# A minibinder for an arginine-rich face of a hemerythrin-domain protein

An arginine with oily neighbours on one side and more arginines on the other marks this site on a hemerythrin HHE cation binding domain-containing protein from Alphaproteobacteria. All structures and outcomes here are computed, with each verdict resting on a predicted interface rather than an experiment.

Target sequence: MRGGERLQSGSAWEGGSRPDGGISKIGDACRSCLEQAIRKFETNHGRILTACEELEGLADGLPALPTNGSHLRLARRMGALLRDVHAEEEREILPVFASALGEEAVRDSVATLTEEHRTDEAFADEVCEVLMEWIAGERHHDAATLGYMLRGLFDNLRRHTARERDQLIGPACRRLASG

Starting binder, 71 residues: SEERAAFLQPMIARLKDIRRRALNGEGDTEEEVAEDLEFGRQIMRMFMRNQGNDDEDDADAQYNALVRKYA

In silico complex, binder last:
Amino acid sequence: MRGGERLQSGSAWEGGSRPDGGISKIGDACRSCLEQAIRKFETNHGRILTACEELEGLADGLPALPTNGSHLRLARRMGALLRDVHAEEEREILPVFASALGEEAVRDSVATLTEEHRTDEAFADEVCEVLMEWIAGERHHDAATLGYMLRGLFDNLRRHTARERDQLIGPACRRLASG
Amino acid sequence: SEERAAFLQPMIARLKDIRRRALNGEGDTEEEVAEDLEFGRQIMRMFMRNQGNDDEDDADAQYNALVRKYA
Repeated sequence: MRGGERLQSGSAWEGGSRPDGGISKIGDACRSCLEQAIRKFETNHGRILTACEELEGLADGLPALPTNGSHLRLARRMGALLRDVHAEEEREILPVFASALGEEAVRDSVATLTEEHRTDEAFADEVCEVLMEWIAGERHHDAATLGYMLRGLFDNLRRHTARERDQLIGPACRRLASG
Repeated sequence: SEERAAFLQPMIARLKDIRRRALNGEGDTEEEVAEDLEFGRQIMRMFMRNQGNDDEDDADAQYNALVRKYA
């Protein structure tokens, strides 16, 4: 994880009467946690989007497969990549956003995003299974079908990351800028 | 055959990459390398079965020879 941002510690919640429930002020420790969560989110999005570029290149080249073996690495690593990213989001990233933006405000977004994690993982497993069959010469599906599946996967992943940016990262960045 | 050569070329390239990264100090963990090698073994078995040879011991022997040579 990228380090290097020095955070001021020890800021107390400023207390007293808050006109609307404290929407605009974030203490130094809370700001630090949110900034770190944003960086983790963006790092993971980069990993996902790089995989999407690989999926797209593979689909574009069908029926030919890359001679350098990149499709083999992709087929093996895709499910683990998604599960790693999704687990980190669910355990370490999304709770920080919920705390910073308000639990009620993000509840529906978090629920929807978490459901998408499971469906994208399952779809990735299915796509990689068909890809493995193709690699091994088992032609139960033609190249057009495999291509459709590859494109469906990277389209879903790109849409999902865009939703996370719009619904969580954007609002969080605006909160940080206002406080 | 041409089919076999086309199948093996990317597998060999992958094995060479594992060795190259290890020699350059960029290597994966032992566990990750083992997973990568096991994945290749399963693919070799599938390919040989699809070519009419469902002898998994033969597929493993051929795969192990590639691993010894390139990884």

That arginine is the target's Arg76, which shares a helix with Leu72, Arg73, Ala75 and Arg77. The loop containing Thr67 and Asn68 precedes it, and a second helix supplies Met132, Ile135 and Ala136. The binder's helix 1 starts against the loop and Arg73, while helix 2 runs from Arg76 to Ala136. Each variant is made from the running best and compared with it.

## Helix 1 and the arginine cluster

Ala13→Ile/Arg14→Phe is predicted to be advantageous and becomes the running best. The binder's Arg14 sat close to the target's Arg73, Arg76 and Arg77, all positive like itself. Phe14 removes that charge and lays a ring against Leu72 and Arg73. Ile13 meets the target's Asn68 as the alanine did, while the binder's Gln9 leaves Thr67. Less repulsion and better packing are plausible causes, though this pair does not separate the two mutations.

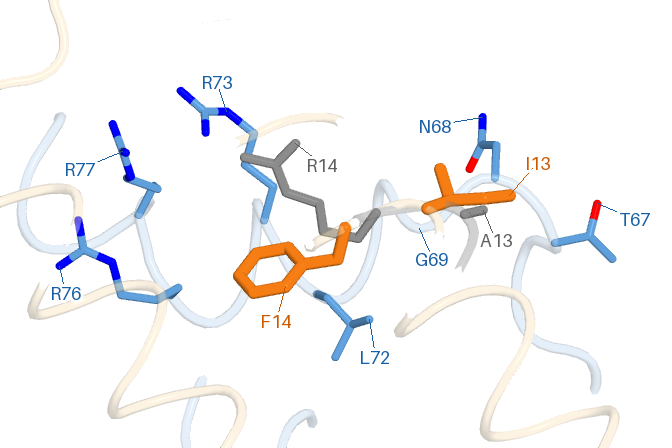
Ala13→Ile/Arg14→Phe near the target's Asn68, Leu72, Arg73, Arg76 and Arg77, with old side chains gray, new ones orange and target residues blue. These views use one predicted model apiece and draw its polar contacts as dashes; a bond that most other predictions lack is treated as absent in the text.

Phe7→Met/Glu35→Asp comes out far behind in the prediction and is dropped. Met7 rests on the target's Ile135, which the phenylalanine only grazed, and the shorter Asp35 keeps the salt bridge to Arg76. The binder's Pro10 loses Thr67. These small shifts do not explain so large a drop, and neither mutation can be singled out.

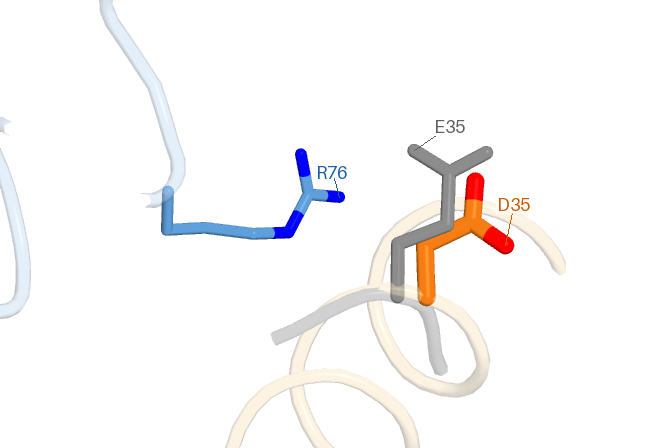
Glu35→Asp beside the target's Arg76.

Glu32→Asp is predicted to be tolerated, without displacing the running best. Glu32, on helix 2, hardly reaches the target's Arg76 and Arg77, and Asp32 makes a backbone hydrogen bond to Arg76. Such a bond should depend little on side-chain length.

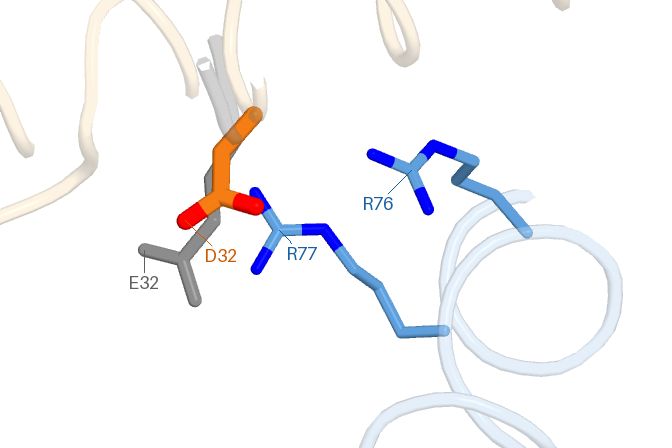
Glu32→Asp near the target's Arg76 and Arg77.

Arg21→Ser is expected to hurt and is not kept. It removes a positive charge near the target's Arg73 and Arg77, which looks attractive on paper, and leaves a serine that only brushes Arg73. However, the modelled pose shifts: the binder's Pro10 trades Thr67 and His71 for Leu65 and Ile135, Phe7 gains Ile135, and Ile13 leaves Asn68. The long arginine may help position helix 1.

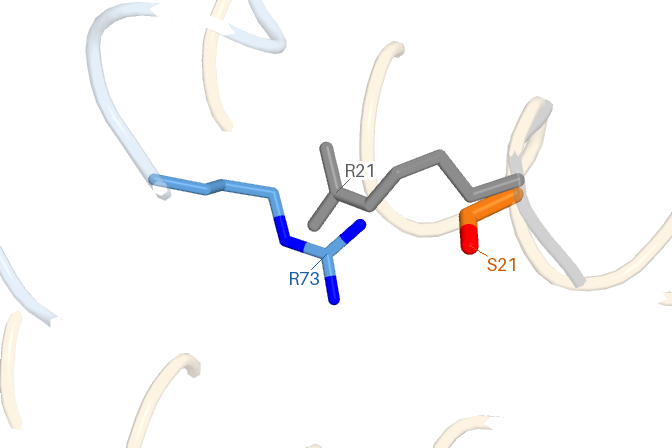
Arg21→Ser near the target's Arg73, with the old binder laid onto the new pose.

Glu35→Ala/Asp36→Asn comes out about level in the prediction, so the running best stands. Glu35 formed a salt bridge with the target's Arg76, and Asp36 with Arg76 and Arg77. Ala35 now makes little contact, while Asn36 hydrogen-bonds to Arg76. A neutral polar partner of similar shape may be enough for this arginine.

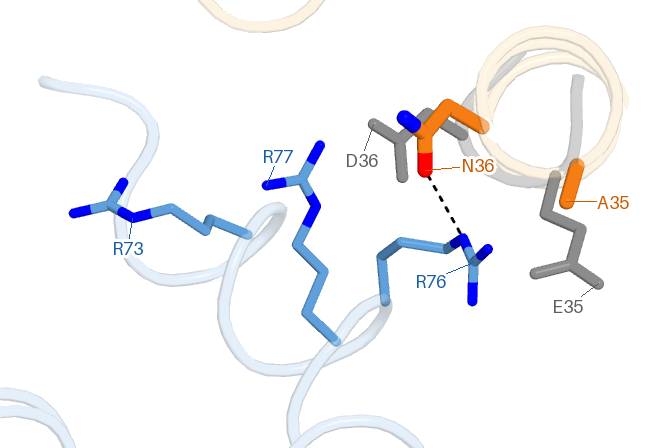
Glu35→Ala/Asp36→Asn facing the target's Arg73, Arg76 and Arg77.

## Helix 1 beside Leu72

With Met11→Leu, affinity is expected to rise, and the mutation is carried forward. Both side chains only skim the target's Leu72, but the binder's Phe7 now settles on Ile135. Leucine is less flexible than methionine and suits helices well, so it may steady this stretch. Its own contacts do not account for the gain.

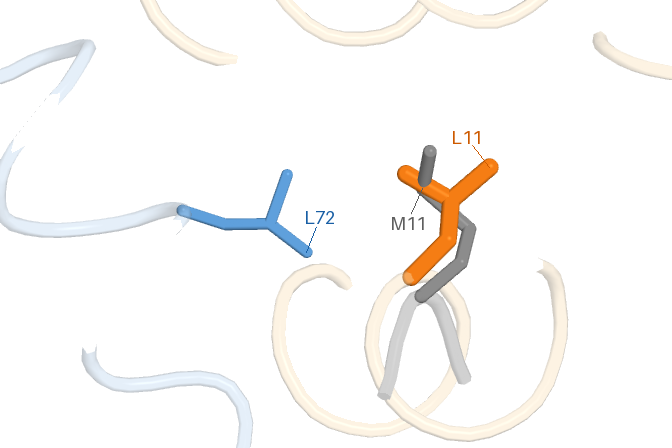
Met11→Leu near the target's Leu72.

Pro10→Ala comes out ahead in the prediction and joins the running best. Proline lay against the target's His71, whereas alanine has only glancing contact with Gly69, His71 and Leu72. On the binder's helix 2, Ile43 gains Leu72 and Met46 gains Glu138. Proline lacks the amide hydrogen that helices use for backbone bonding, so replacing it may regularize helix 1 and let both helices seat better.

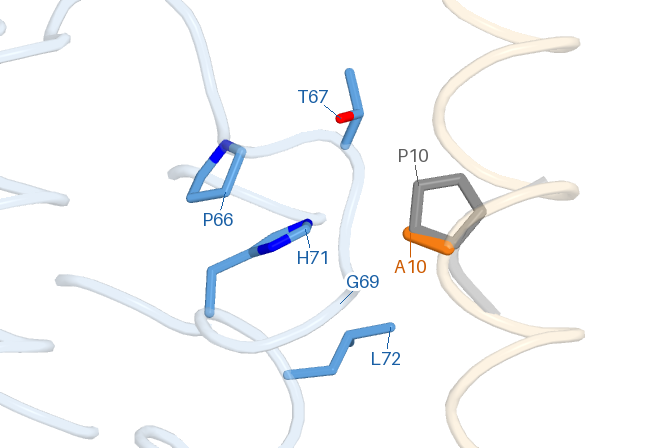
Pro10→Ala beside the target's Gly69, His71 and Leu72.

## Around Arg76 and Asn68

Asp36→Tyr is predicted to be severely damaging and is set aside. Tyrosine leans on the target's Arg76 but gives up the aspartate's salt bridges to Arg76 and Arg77. The binder's Asp28 also loses its bridge to Arg77, and Glu35 its bridge to Arg76. Because Asn36 was tolerated alongside Ala35, lost charge alone is an unlikely explanation. The bulky ring probably disturbs the arginines.

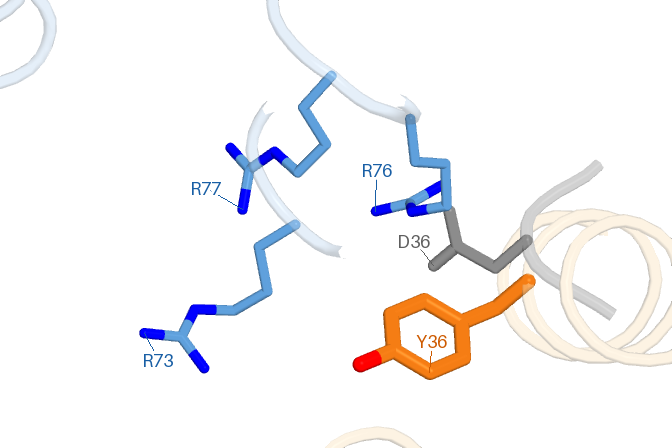
Asp36→Tyr among the target's Arg73, Arg76 and Arg77.

Ile13→Gln leaves predicted affinity about unchanged, and isoleucine stays. Glutamine sits against the target's Asn68 just as isoleucine does. Elsewhere on the binder, Leu11 gains Leu72, Arg21 approaches Arg73, and Phe14 loses Arg76. Position 13 accepts polar or oily side chains, which hints that Phe14 supplied the earlier gain.

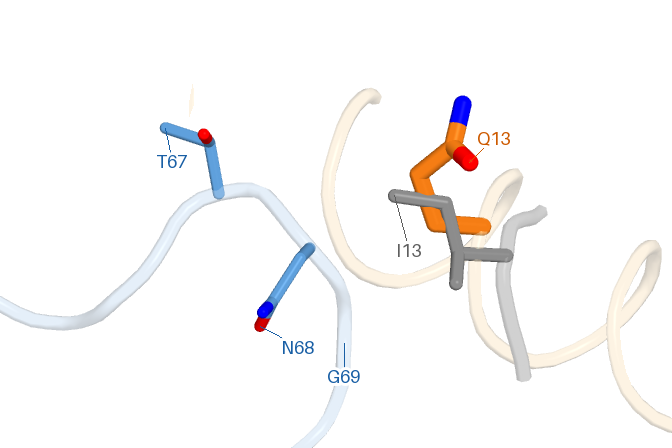
Ile13→Gln beside the target's Thr67, Asn68 and Gly69.

## Helix 2 between Leu72 and Met132

Phe39→Arg is expected to reduce affinity sharply and is discarded. The phenylalanine nestles among the target's Leu72, Ala75, Arg76 and Met132, bridging the two target helices. With arginine, the prediction cannot place the binder reliably, so there are no new contacts to interpret. A positive charge in a largely oily patch beside Arg76 is a likely cause.

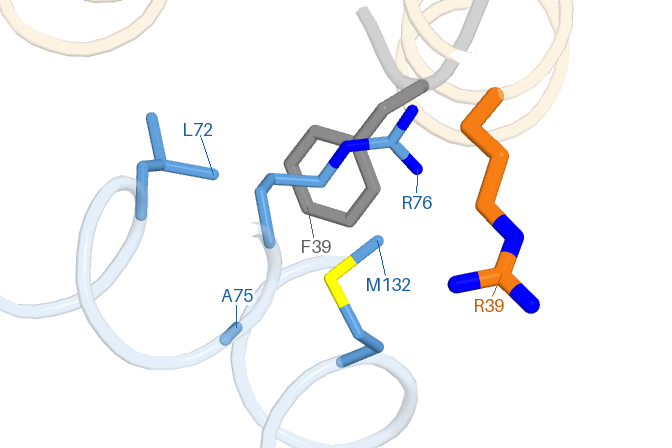
Phe39→Arg with the target's Leu72, Ala75, Arg76 and Met132.

For Phe39→Trp, the prediction is roughly a tie, and phenylalanine is retained. The larger ring keeps the target's Leu72, Arg76 and Met132 but loses Ala75. The binder's Glu35 gives up its bridge to Arg76, while Ile13 gains Gly69 and Arg21 meets Arg77. The patch appears to have room for another aromatic.

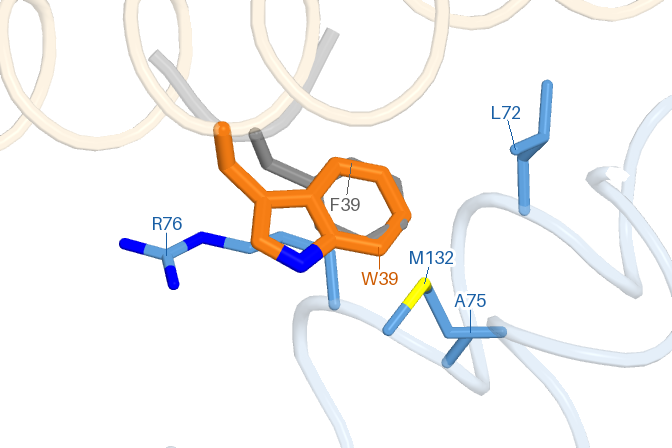
Phe39→Trp against the target's Leu72, Ala75, Arg76 and Met132.

## The rim of the arginine cluster

Glu32→Tyr is predicted to be neutral and is not adopted. In the current running best, Glu32 makes a backbone hydrogen bond to the target's Arg76, and tyrosine preserves it. The binder's Asp17 replaces Asp28 as the partner of Arg77, and Asn50 loses its packing with Glu138. Again, the side chain at position 32 seems to matter little.

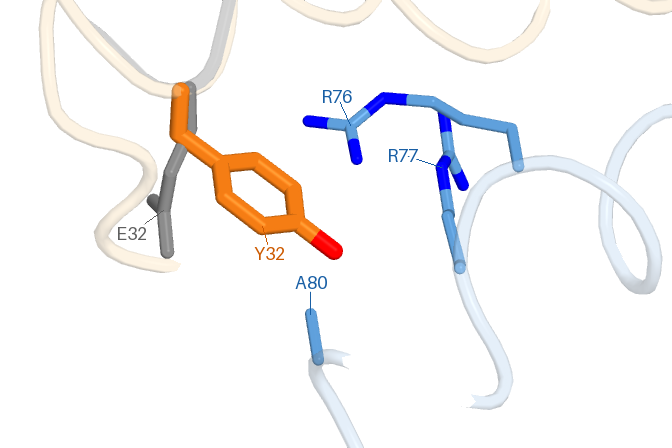
Glu32→Tyr near the target's Arg76, Arg77 and Ala80.

Phe14→Glu/Glu32→Tyr falls behind in the prediction and goes no further. Phe14 covered the target's Leu72, Arg73 and Arg76. Glu14 still touches Leu72 and Arg73 and forms salt bridges with Arg73 and Arg76, but the binder's Glu35 loses Arg76 and Phe39 loses Leu72. Tyr32 drops the backbone bond and just grazes Asp84. Since Tyr32 alone was tolerated, Glu14 is the likelier culprit, perhaps because a carboxylate sits poorly against leucine.

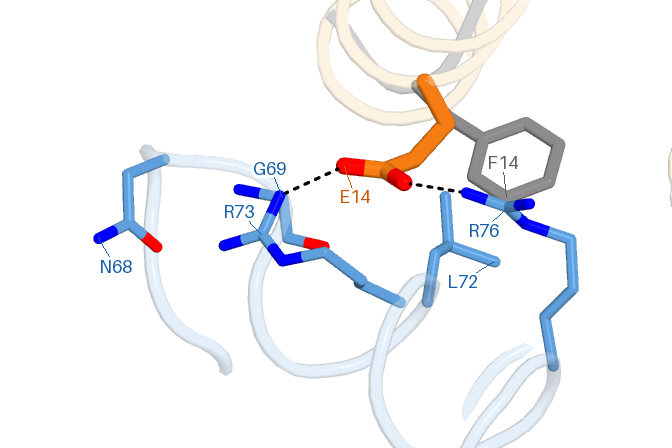
Phe14→Glu near the target's Leu72, Arg73 and Arg76.

Arg21→Ser, now on the background with Ala10 and Leu11, is expected to hurt badly, and arginine stays. Arg21 lay near the like charge of the target's Arg77. Serine scarcely reaches Arg73, which gains a salt bridge from the binder's Asp17. These contacts do not explain the loss, but the repeated result suggests a structural role for Arg21.

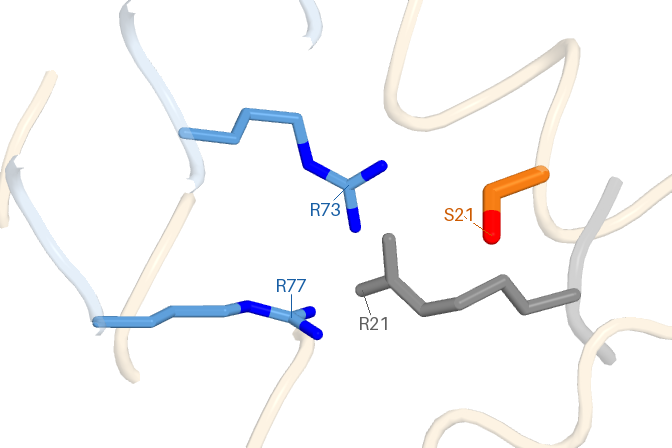
Arg21→Ser near the target's Arg73 and Arg77.

Glu35→Tyr is predicted to be tolerated but no improvement, leaving the running best as it is. A ring lying against the target's Arg76 replaces the salt bridge. Together with the Ala35 variant, this suggests that the charge here is dispensable.

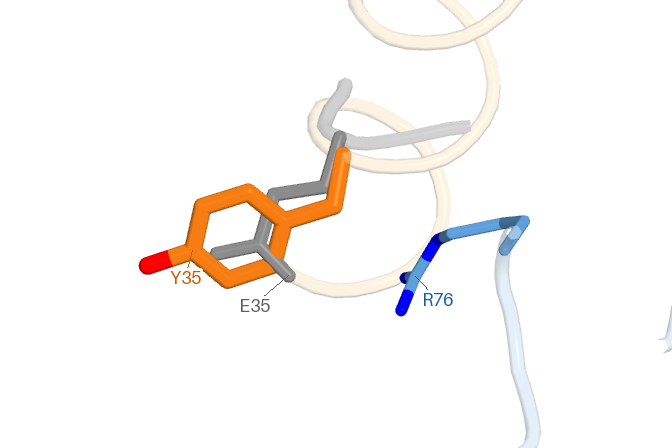
Glu35→Tyr against the target's Arg76.

## Ala136 and the Leu72 patch

Phe47→Ala is predicted to be damaging and is left out. Alanine still touches the target's Ala136, but with much less surface, and the binder's Arg49 loses its salt bridge to Glu138. The ring probably helps hold this part of helix 2 in place.

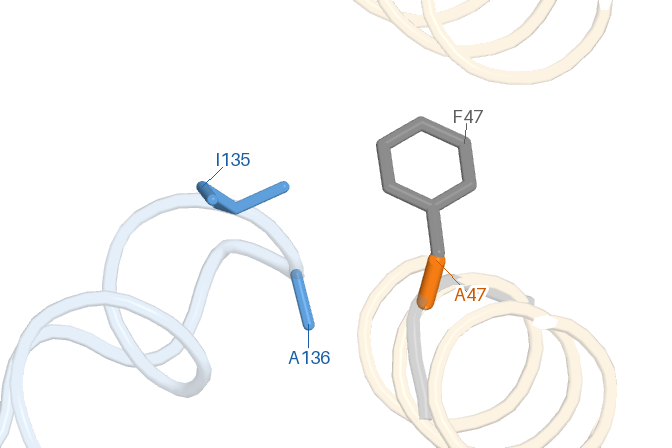
Phe47→Ala beside the target's Ile135 and Ala136.

Phe14→Asp is expected to reduce affinity, so phenylalanine remains. Aspartate touches the target's Leu72 and forms a salt bridge with Arg76, but lacks the ring's contact with Arg73. The binder's Glu35 loses Arg76, and both Phe39 and Ile43 lose Leu72. As with glutamate, charge pairing seems not to repay the disrupted hydrophobic packing.

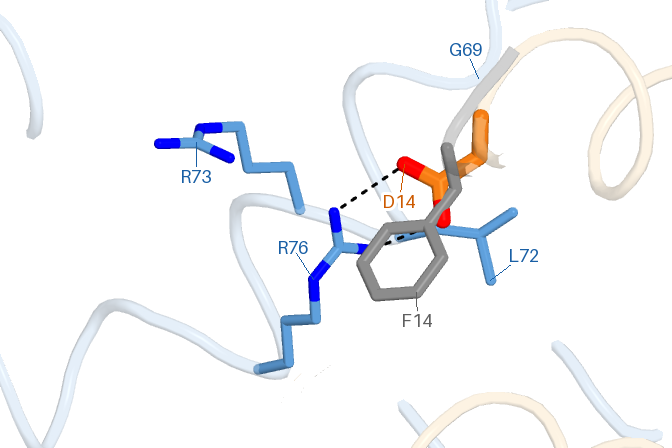
Phe14→Asp near the target's Leu72, Arg73 and Arg76.

Phe39→Met comes out far behind in the prediction and is not taken up. Methionine keeps the target's Leu72, Arg76 and Met132 but misses Ala75. The binder's Phe14 loses Arg76, Glu35 presses against that arginine, and Arg21 nears Arg73. Tryptophan also missed Ala75 and was tolerated, so the likelier problem is a thin, flexible chain replacing a broad, rigid ring.

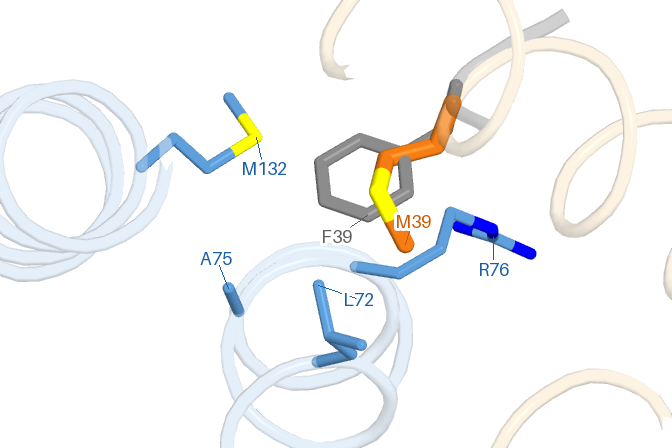
Phe39→Met among the target's Leu72, Ala75, Arg76 and Met132.

## What the target wants

The overall best carries Pro10→Ala/Met11→Leu/Ala13→Ile/Arg14→Phe, all on helix 1. It comes out far ahead of the start in the prediction, with a confidently modelled interface.

Final binder: SEERAAFLQALIIFLKDIRRRALNGEGDTEEEVAEDLEFGRQIMRMFMRNQGNDDEDDADAQYNALVRKYA

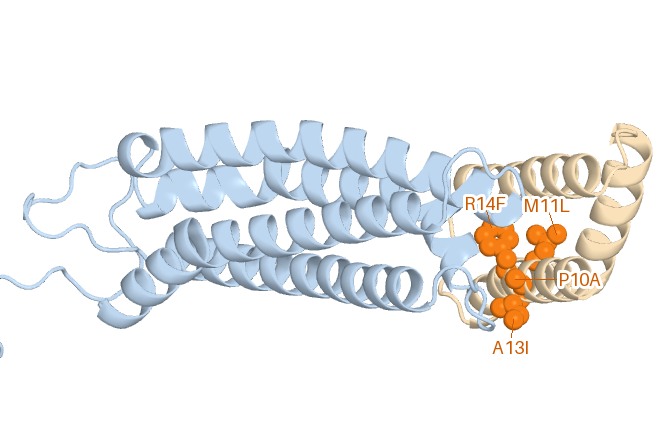
The final complex, with the target pale blue, the binder pale orange and side chains that differ from the start as orange spheres.

The predictions favor an aromatic centre, despite the site's positive charge. Binder position 39 wants phenylalanine or tryptophan between the target's Leu72, Arg76 and Met132, and position 14 does best with phenylalanine over Leu72, Arg73 and Arg76. Phe47 is preferred to alanine at Ala136. The binder's Ile43 and Met46 extend the hydrophobic contact, and Arg49 and Asn50 meet the target's Ala136 to Glu138 stretch, though these four were never varied.

Facing the arginines, the predictions favor a compact polar side chain at binder position 36. Helix 1 does better with alanine at 10 and leucine at 11, and should keep Arg21 despite the nearby like charges. Positions 13, 32 and 35 accept varied chemistry, although Asp35 fares poorly in combination with Met7. The changes to avoid are acids at 14, serine at 21, a bulky ring at 36, and arginine or methionine at 39.